# Side-chain replacements in a nanobody against a bAvd-like domain-containing protein

Target, a bAvd-like domain-containing protein from Candidatus Wolfebacteria: MLQNLVIYQKTYDLLLWLYPVVNKFPKSQRFVLGQHIENKALDLLQLLIRAQAAMDKKTYLRGISIALDELRTLVRLAKDLKFMQLKQYEQAADRLNEIAKLLCGLMKRFIPEYTESAYQKQG

Starting nanobody (VHH): QVQLQESGGGLVQPGGSLRLSCAASGLTSSITAMGWFRQAPGKEREFVAMIVLWFGLTDYADSVKGRFTISRDNGKNTVYLQMDSLKPEDTAVYYCAASEDEYDFGTKPEGYASWGQGTQVTVSS

Backbone model:
Amino acid sequence: MLQNLVIYQKTYDLLLWLYPVVNKFPKSQRFVLGQHIENKALDLLQLLIRAQAAMDKKTYLRGISIALDELRTLVRLAKDLKFMQLKQYEQAADRLNEIAKLLCGLMKRFIPEYTESAYQKQG
Amino acid sequence: QVQLQESGGGLVQPGGSLRLSCAASGLTSSITAMGWFRQAPGKEREFVAMIVLWFGLTDYADSVKGRFTISRDNGKNTVYLQMDSLKPEDTAVYYCAASEDEYDFGTKPEGYASWGQGTQVTVSS
């Protein structure tokens, strides 16, 4: 319950932080962009859980990478549309970058097609 | 402090099998990966196998792929190295190692913070 618990805990902590932030979006966007952000963050957590039990763990690691990139984009959009304050966006980005660093360690070791430069271009 | 205790070494004929065990005790909550290294007389310590504990992802040295299998005990901080089709060149002291690195899952000894005392494996024709 060790390194992988750390990535799980960081993802769980991201959810705890993110939900109140999204709850303060304009009401019309809470159930559109806000819901997409929440759903993508939940997907991240669920993929981590499923990867632990799966035989094909590499497929789930790839899915986690995609979900993380999508979530980054949605969070940036929320900041650009002014639904997040700059300080909130910076904290979201810091949290997502920490999760990405943990994932990068797994992917560069275990995913044959992974290139660190391609992954880092999105961060 | 993490303490590692190996067991299961011994003398075996070529083509035989052995199973090594490594039990971790102490402050084990920080361990992210465990692995096996080996050192033959006059040679440097070389990577054999490793497992990332949460995910169960494994990696092996090319020289042992298909013959050795690393696994972990469910719910415990014990790892095993099943060694099949043993060859004389597998003769070495085998060391269990534990990593606390959250970001780098490497095969170099420098990435492992804790080490066992070693167990001798001898494969003689």

The site is largely helical, combining nonpolar target residues such as Ala51, Leu102, Leu106 and Phe110 with charged ones such as Lys57 and Arg109. The nanobody approaches it mainly through CDR2 and CDR3. Numbering is sequential along each chain and follows no antibody scheme. All structures and binding outcomes here are computational estimates, and none has been measured. Each round modifies the baseline, meaning the best design so far.

## Round 1: E102W

Binder Glu102, in CDR3, rests against target Val6. The E102W variant is predicted to bind far worse and is dropped. No reliable complex emerges, so the new contacts are unknown. The indole ring may be too bulky for the space beside target Val6.

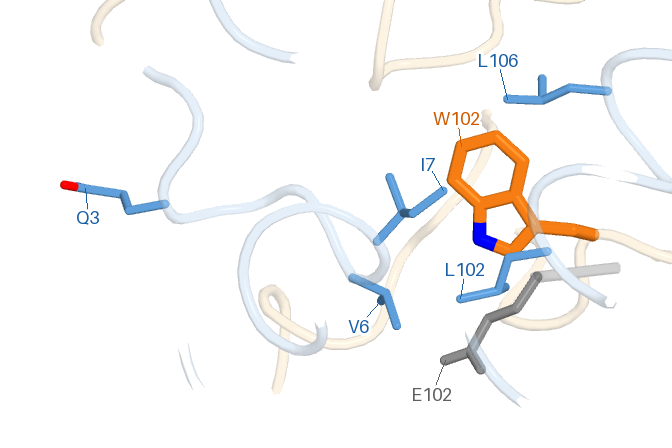
E102W near target Val6, Ile7 and Leu102, with the old side chain in gray, the new one in orange and target residues in blue. Here and below, any dashes link polar atoms that lie close in one sampled model; the text follows the consensus of the predictions, so the two can differ.

## Round 2: L57S

Binder Leu57, in CDR2, lies against target Lys57 and Phe110. For the L57S variant, predicted affinity declines sharply, and the baseline stays. The nanobody cannot be placed with confidence. Serine is probably too short and polar to cover the phenyl ring and lysine methylenes as leucine can.

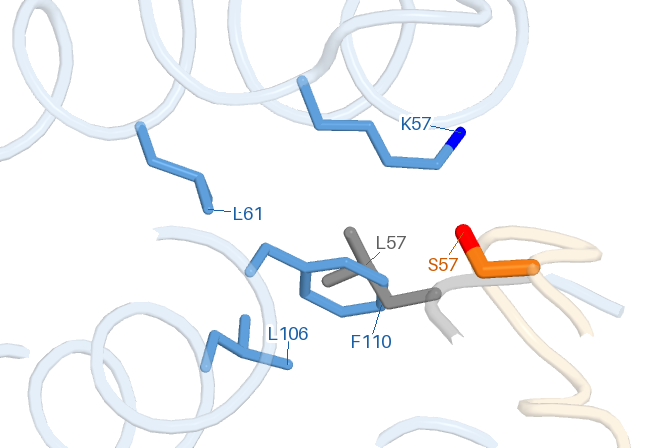
L57S beside target Lys57, Leu61 and Phe110.

## Round 3: T28N/F55H/F105Q

Binder Thr28, in CDR1, grazes target Leu2. Binder Phe55, in CDR2, contacts target Ala51, Leu61 and Leu106 and has a backbone hydrogen bond to Lys57. Binder Phe105, in CDR3, covers target Gly105, Leu106 and Arg109.

In the predictions, this set underperforms the baseline by a wide margin and is discarded. Its binding geometry is uncertain. Making both phenylalanine positions more polar plausibly costs hydrophobic burial, although no replacement is isolated.

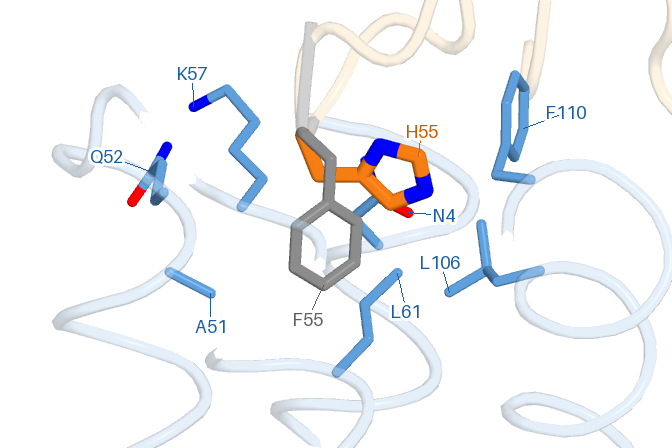
F55H, laid onto the earlier design's pose, among target Ala51, Lys57, Leu61 and Leu106.

## Round 4: T32W/W54T/F105E

Binder Thr32, in CDR1, has no persistent target contact. Binder Trp54, in CDR2, meets target Asn4, Leu5, Tyr8 and Gln52, and binder Phe105 meets target Gly105, Leu106 and Arg109.

Introduced into the baseline, these replacements greatly loosen modelled binding and are not kept. No dependable arrangement is found. The loss of two broad aromatic surfaces is a likely cause, though added bulk at binder position 32 could contribute.

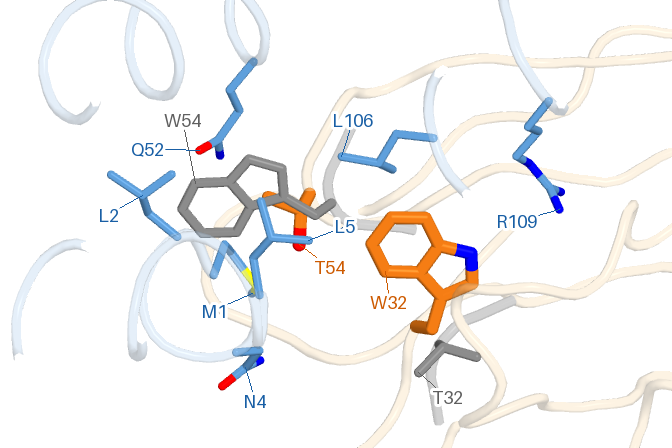
W54T and T32W with target Leu2, Asn4, Leu5 and Gln52.

## Round 5: F55I/T58R/F105S

Binder Phe55 and Phe105 both touch target Leu106, the former beside Ala51 and Leu61, the latter beside Gly105 and Arg109. Binder Thr58, in CDR2, brushes target Phe110.

F55I/T58R/F105S gives a much worse predicted binder, leaving the baseline unchanged. The new contacts cannot be assigned. Serine may leave the target helix uncovered, but the branched isoleucine or the added positive charge could also be responsible.

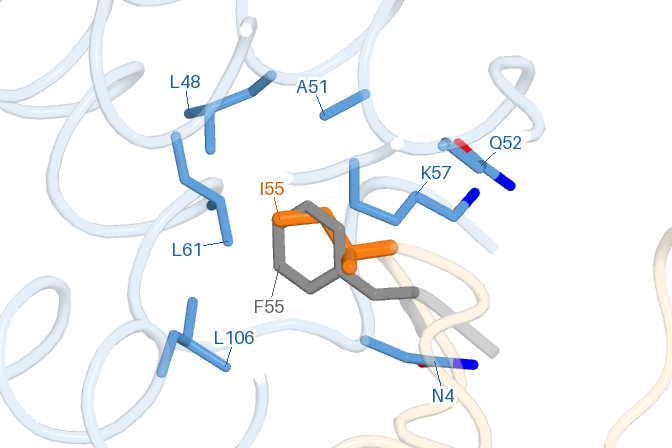
F55I among target Leu48, Ala51, Leu61 and Leu106.

## Round 6: T28V/E102P/F105Y

Binder Thr28 lightly touches target Leu2, binder Glu102 contacts target Val6, and binder Phe105 lies over target Gly105, Leu106 and Arg109.

Predicted binding with T28V/E102P/F105Y improves, and this variant becomes the baseline. Binder Val28 makes no lasting contact, while Pro102 reaches target Leu102 as well as Val6. Binder Tyr105 keeps the ring contacts and shows a backbone hydrogen bond to target Arg109. Proline may suit the nonpolar patch and stiffen CDR3, but the gain belongs to the set as a whole.

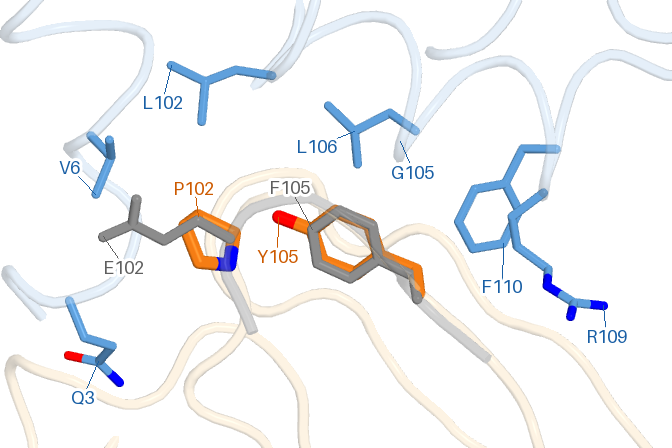
F105Y and E102P with target Val6, Leu102, Gly105 and Arg109.

## Round 7: S29G/Y105F

Binder Ser29, in CDR1, sits against target Leu2. Binder Tyr105 contacts target Gly105, Leu106 and Arg109, with a backbone hydrogen bond to the arginine.

The S29G/Y105F variant is expected to bind far worse and is dropped. Binder Gly29 only skims target Asn4, while binder Phe105 retains the tyrosine's contacts, including the hydrogen bond. The contacts explain little of so large a loss. A more flexible CDR1 or the missing hydroxyl could matter.

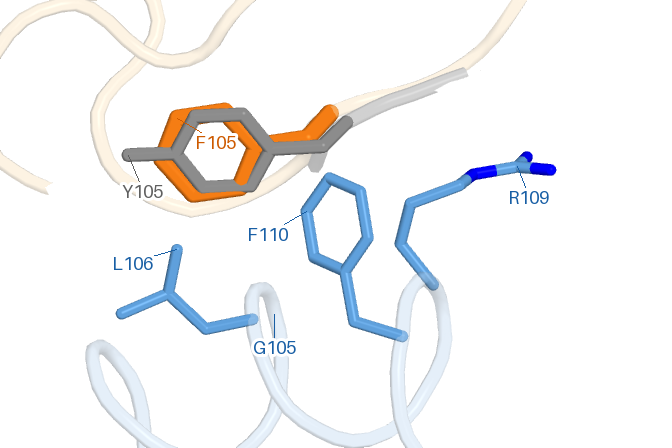
Y105F against target Gly105, Leu106 and Arg109.

## Round 8: L53P

Binder Leu53, in CDR2, contacts target Met1 in the baseline. For the L53P variant, computed affinity improves, and the replacement is carried forward. Binder Pro53 lies against target Leu2, which also gains contacts from binder Ile31 and Met34. Proline restricts the backbone and may favor a loop shape that settles the target's N-terminus against these nonpolar side chains.

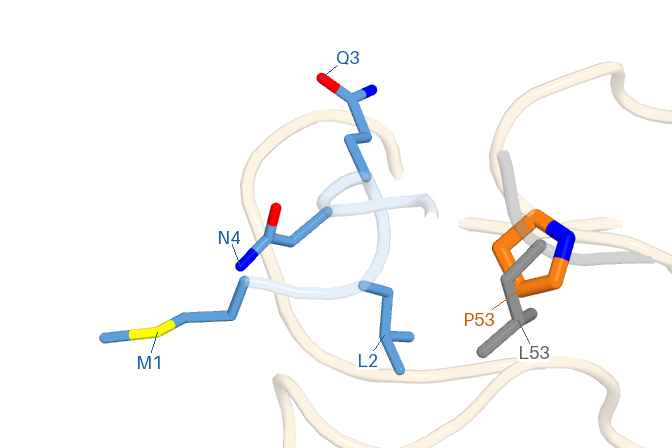
L53P beside target Met1, Leu2, Gln3 and Asn4.

## Round 9: F55M/D59V

Binder Phe55 now sits among target Leu5, Leu48, Ala51, Leu61 and Leu106. Binder Asp59, in CDR2, forms a salt bridge with target Arg109.

The pair is predicted to underperform the baseline severely and is set aside. Binder Met55 contacts target Ala51, Lys57 and Leu61 and keeps the backbone hydrogen bond to Lys57. Binder Val59 touches target Arg109 and Phe110 but cannot pair charges. Elsewhere, binder Trp54 trades target Tyr8 for Ile7 and Leu106, and binder Ile31 loses target Leu2. The missing salt bridge is a plausible cause, though inseparable from the methionine's altered fit.

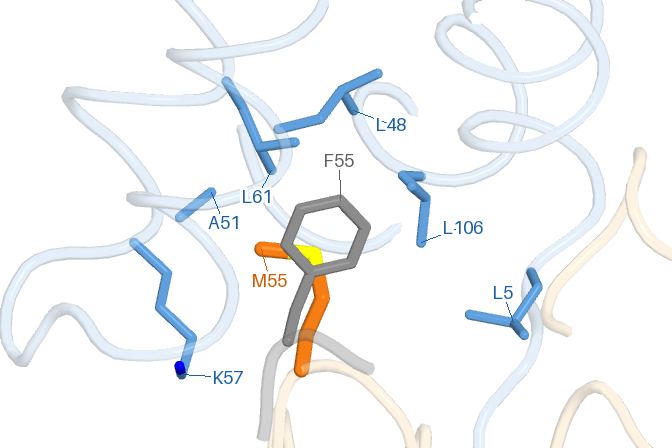
F55M among target Leu5, Ala51, Lys57 and Leu61.

## Round 10: I31S/Y103R/G106Q

Binder Ile31, in CDR1, contacts target Leu2. In CDR3, binder Tyr103 lies along target Glu98, Lys101 and Leu102 and hydrogen-bonds to the glutamate, while binder Gly106 grazes target Arg109.

Built into the baseline, these replacements are predicted to loosen binding greatly and are rejected. No well-defined complex results. Arginine could in principle pair with target Glu98, but it lacks the aromatic ring and may be repelled by Lys101. The other replacements could weaken packing or distort CDR3.

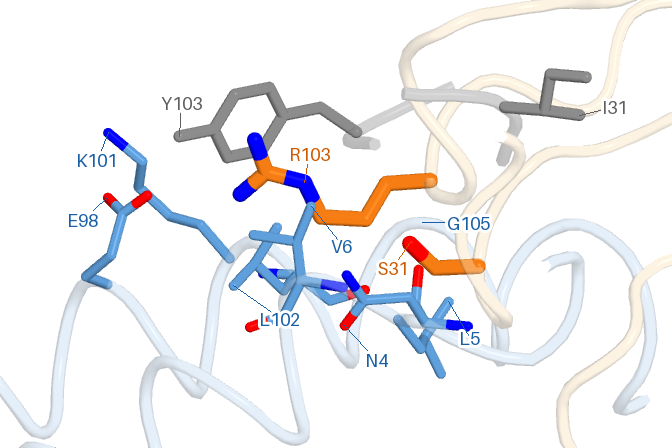
Y103R and I31S, laid onto the earlier design's pose, with target Asn4, Glu98, Lys101 and Leu102.

## Round 11: L57P/D59Y

Binder Leu57 touches target Lys57 and Phe110, and binder Asp59 pairs with target Arg109. L57P/D59Y yields a far worse binder in the predictions, so the baseline stands. Its placement on the target is unresolved. Proline may disturb the CDR2 backbone here, and tyrosine removes the charge that complements the arginine; either could suffice.

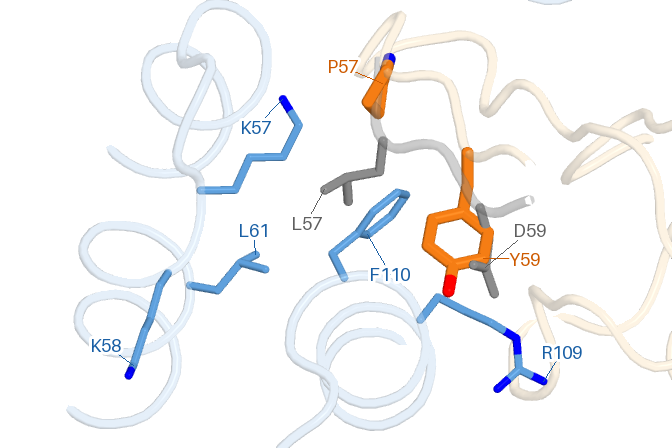
L57P and D59Y near target Lys57, Arg109 and Phe110.

## Round 12: F55L/Y105W

Binder Phe55 contacts target Leu5, Leu48, Ala51, Leu61 and Leu106, and binder Tyr105 covers target Gly105, Leu106 and Arg109.

Modelled binding with F55L/Y105W worsens greatly, and the pair is not kept. Binder Leu55 retains target Leu5, Ala51 and Leu106, binder Trp105 keeps the tyrosine's partners, and both backbone hydrogen bonds persist. Binder Met34 loses target Leu2. These modest changes do not clearly explain the result. The larger indole might shift the nanobody, but this round cannot separate the replacements.

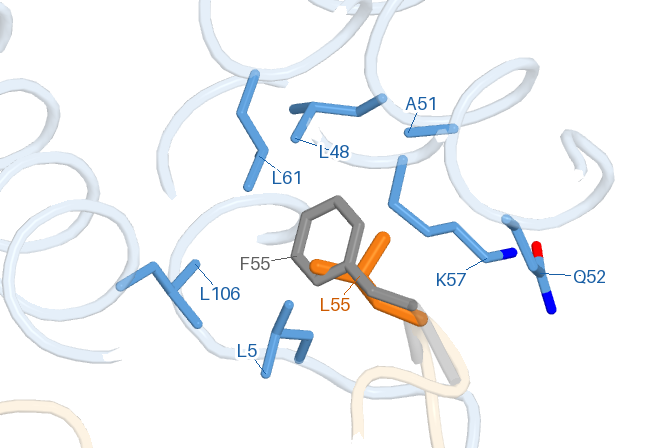
F55L among target Leu5, Ala51, Leu61 and Leu106.

## Round 13: F55V/Y103L

Binder Phe55 occupies the leucine-rich patch around target Ala51, and binder Tyr103 engages target Glu98, Lys101 and Leu102. The F55V/Y103L variant is dropped, with far weaker binding predicted. No trustworthy structure is available for comparison. Valine may reach too little of the patch, and leucine cannot supply the tyrosine's side-chain hydrogen bonding.

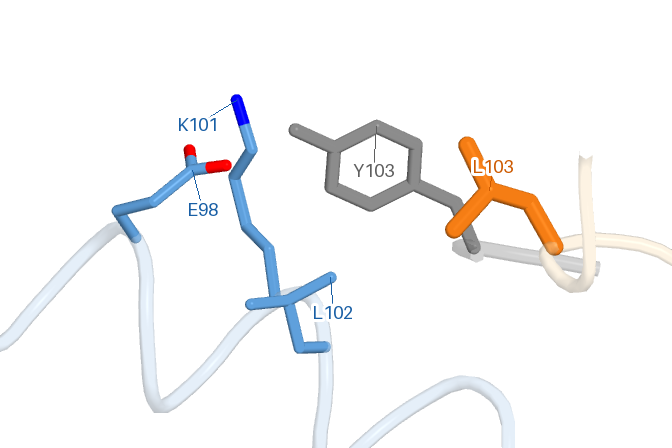
Y103L, laid onto the earlier design's pose, beside target Glu98, Lys101 and Leu102.

## Round 14: F55L/T58A

Binder Phe55 touches target Leu5, Leu48, Ala51, Leu61 and Leu106, while binder Thr58 just reaches target Phe110.

For the F55L/T58A variant, predicted affinity improves, making it the baseline. Binder Leu55 contacts target Ala51 and Leu106 and preserves the backbone hydrogen bond to Lys57. Binder Ala58 still only brushes target Phe110, and binder Trp54 loses target Gln3 and Tyr8. The contacts do not account for the gain. Because F55L also appears in round 12, that loss probably involves Y105W, unless leucine needs the accompanying alanine.

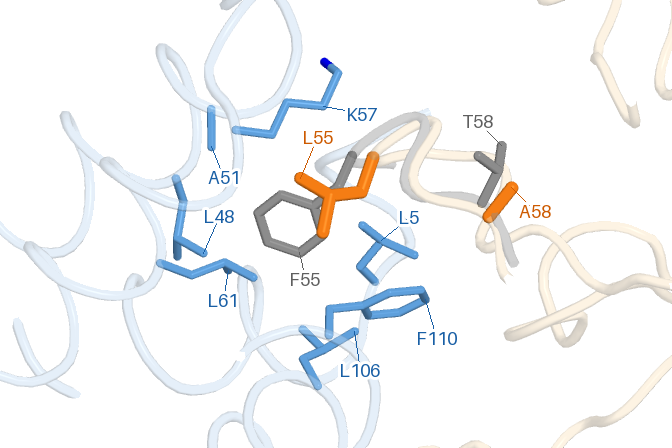
F55L and T58A with target Ala51, Lys57, Leu106 and Phe110.

## Round 15: V52A/L57Q

Binder Val52, in CDR2, rests on target Leu106 and Phe110, and binder Leu57 meets target Lys57, Lys58 and Phe110. This pair falls far short of the baseline in computed binding and is discarded. The variant has no convincing docked position. Shrinking one side chain and making the other polar probably weakens the hydrophobic cover over target Phe110, consistent with round 2.

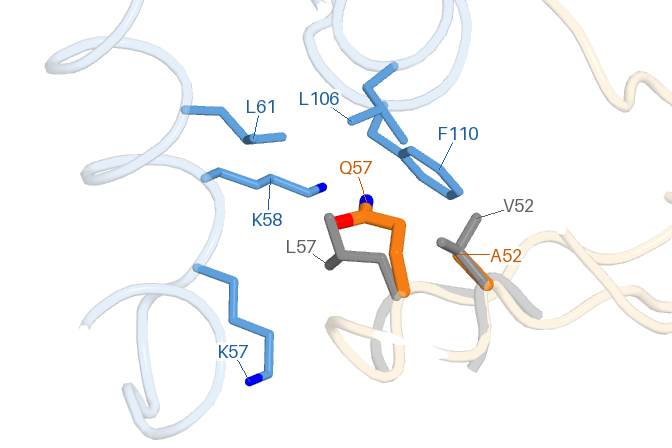
L57Q and V52A, laid onto the earlier design's pose, near target Lys57, Leu106 and Phe110.

## Round 16: S29Q/G56D

Binder Ser29 makes marginal contact with target Asn4, as does binder Gly56, in CDR2, with target Lys57. Added to the baseline, S29Q/G56D roughly preserves predicted binding and is not adopted. Binder Gln29 still grazes target Asn4, and binder Asp56 forms no stable contact despite the nearby lysine. Both positions appear peripheral enough to accept these polar side chains.

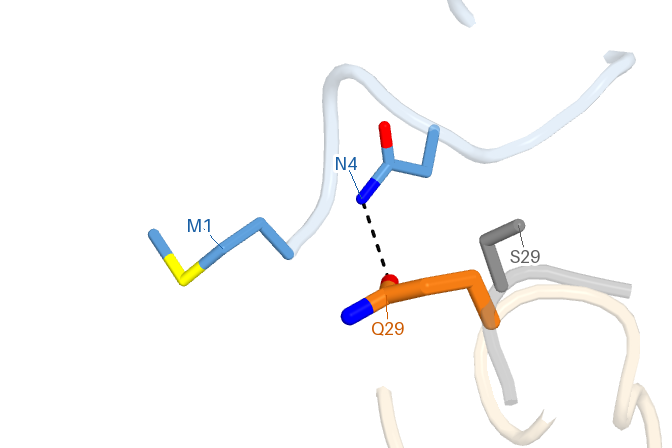
S29Q near target Met1 and Asn4.

## The best design and what the target favors

The best design carries T28V/L53P/F55L/T58A/E102P/F105Y, from rounds 6, 8 and 14. It is predicted to bind far better than the starting nanobody, and its interface is modelled with confidence.

Final sequence: QVQLQESGGGLVQPGGSLRLSCAASGLVSSITAMGWFRQAPGKEREFVAMIVPWLGLADYADSVKGRFTISRDNGKNTVYLQMDSLKPEDTAVYYCAASEDPYDYGTKPEGYASWGQGTQVTVSS

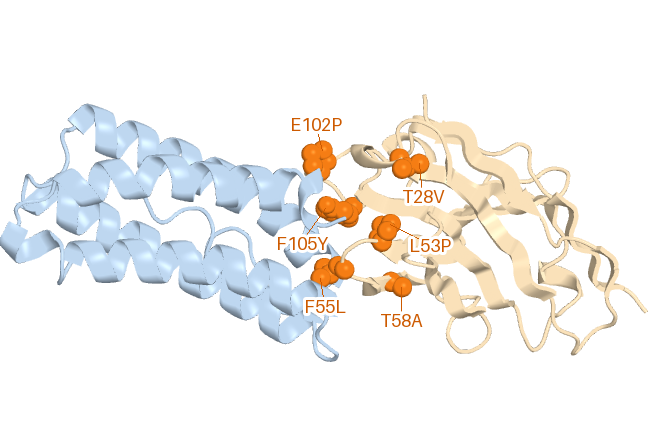
The whole final complex, with the target in pale blue, the binder in pale orange and side chains that differ from the start as orange spheres.

In CDR2, the predictions favor a hydrophobic face. Binder Met50, Val52 and Leu57 surround target Phe110, binder Trp54 spans target Leu5, Ile7 and Gln52, and binder Leu55, accompanied by Ala58, meets target Ala51 and Leu106. Binder Pro53 is the only improvement isolated by a single replacement. An acidic side chain, binder Asp59, complements target Arg109.

In CDR3, they favor a compact Pro102 against target Val6 and Leu102, together with two tyrosines. Binder Tyr103 hydrogen-bonds to target Glu98, and binder Tyr105 lies over target Gly105, Leu106 and Arg109.

The predictions argue most directly against tryptophan at binder position 102 and serine at 57. On evidence from combined replacements only, they also discourage losing the binder's aromatic rings at 54, 103 or 105, enlarging 105 to tryptophan, or removing the charge at 59. Binder framework Arg72 remains close to the like-charged target Lys57, a possible repulsion that no round tests.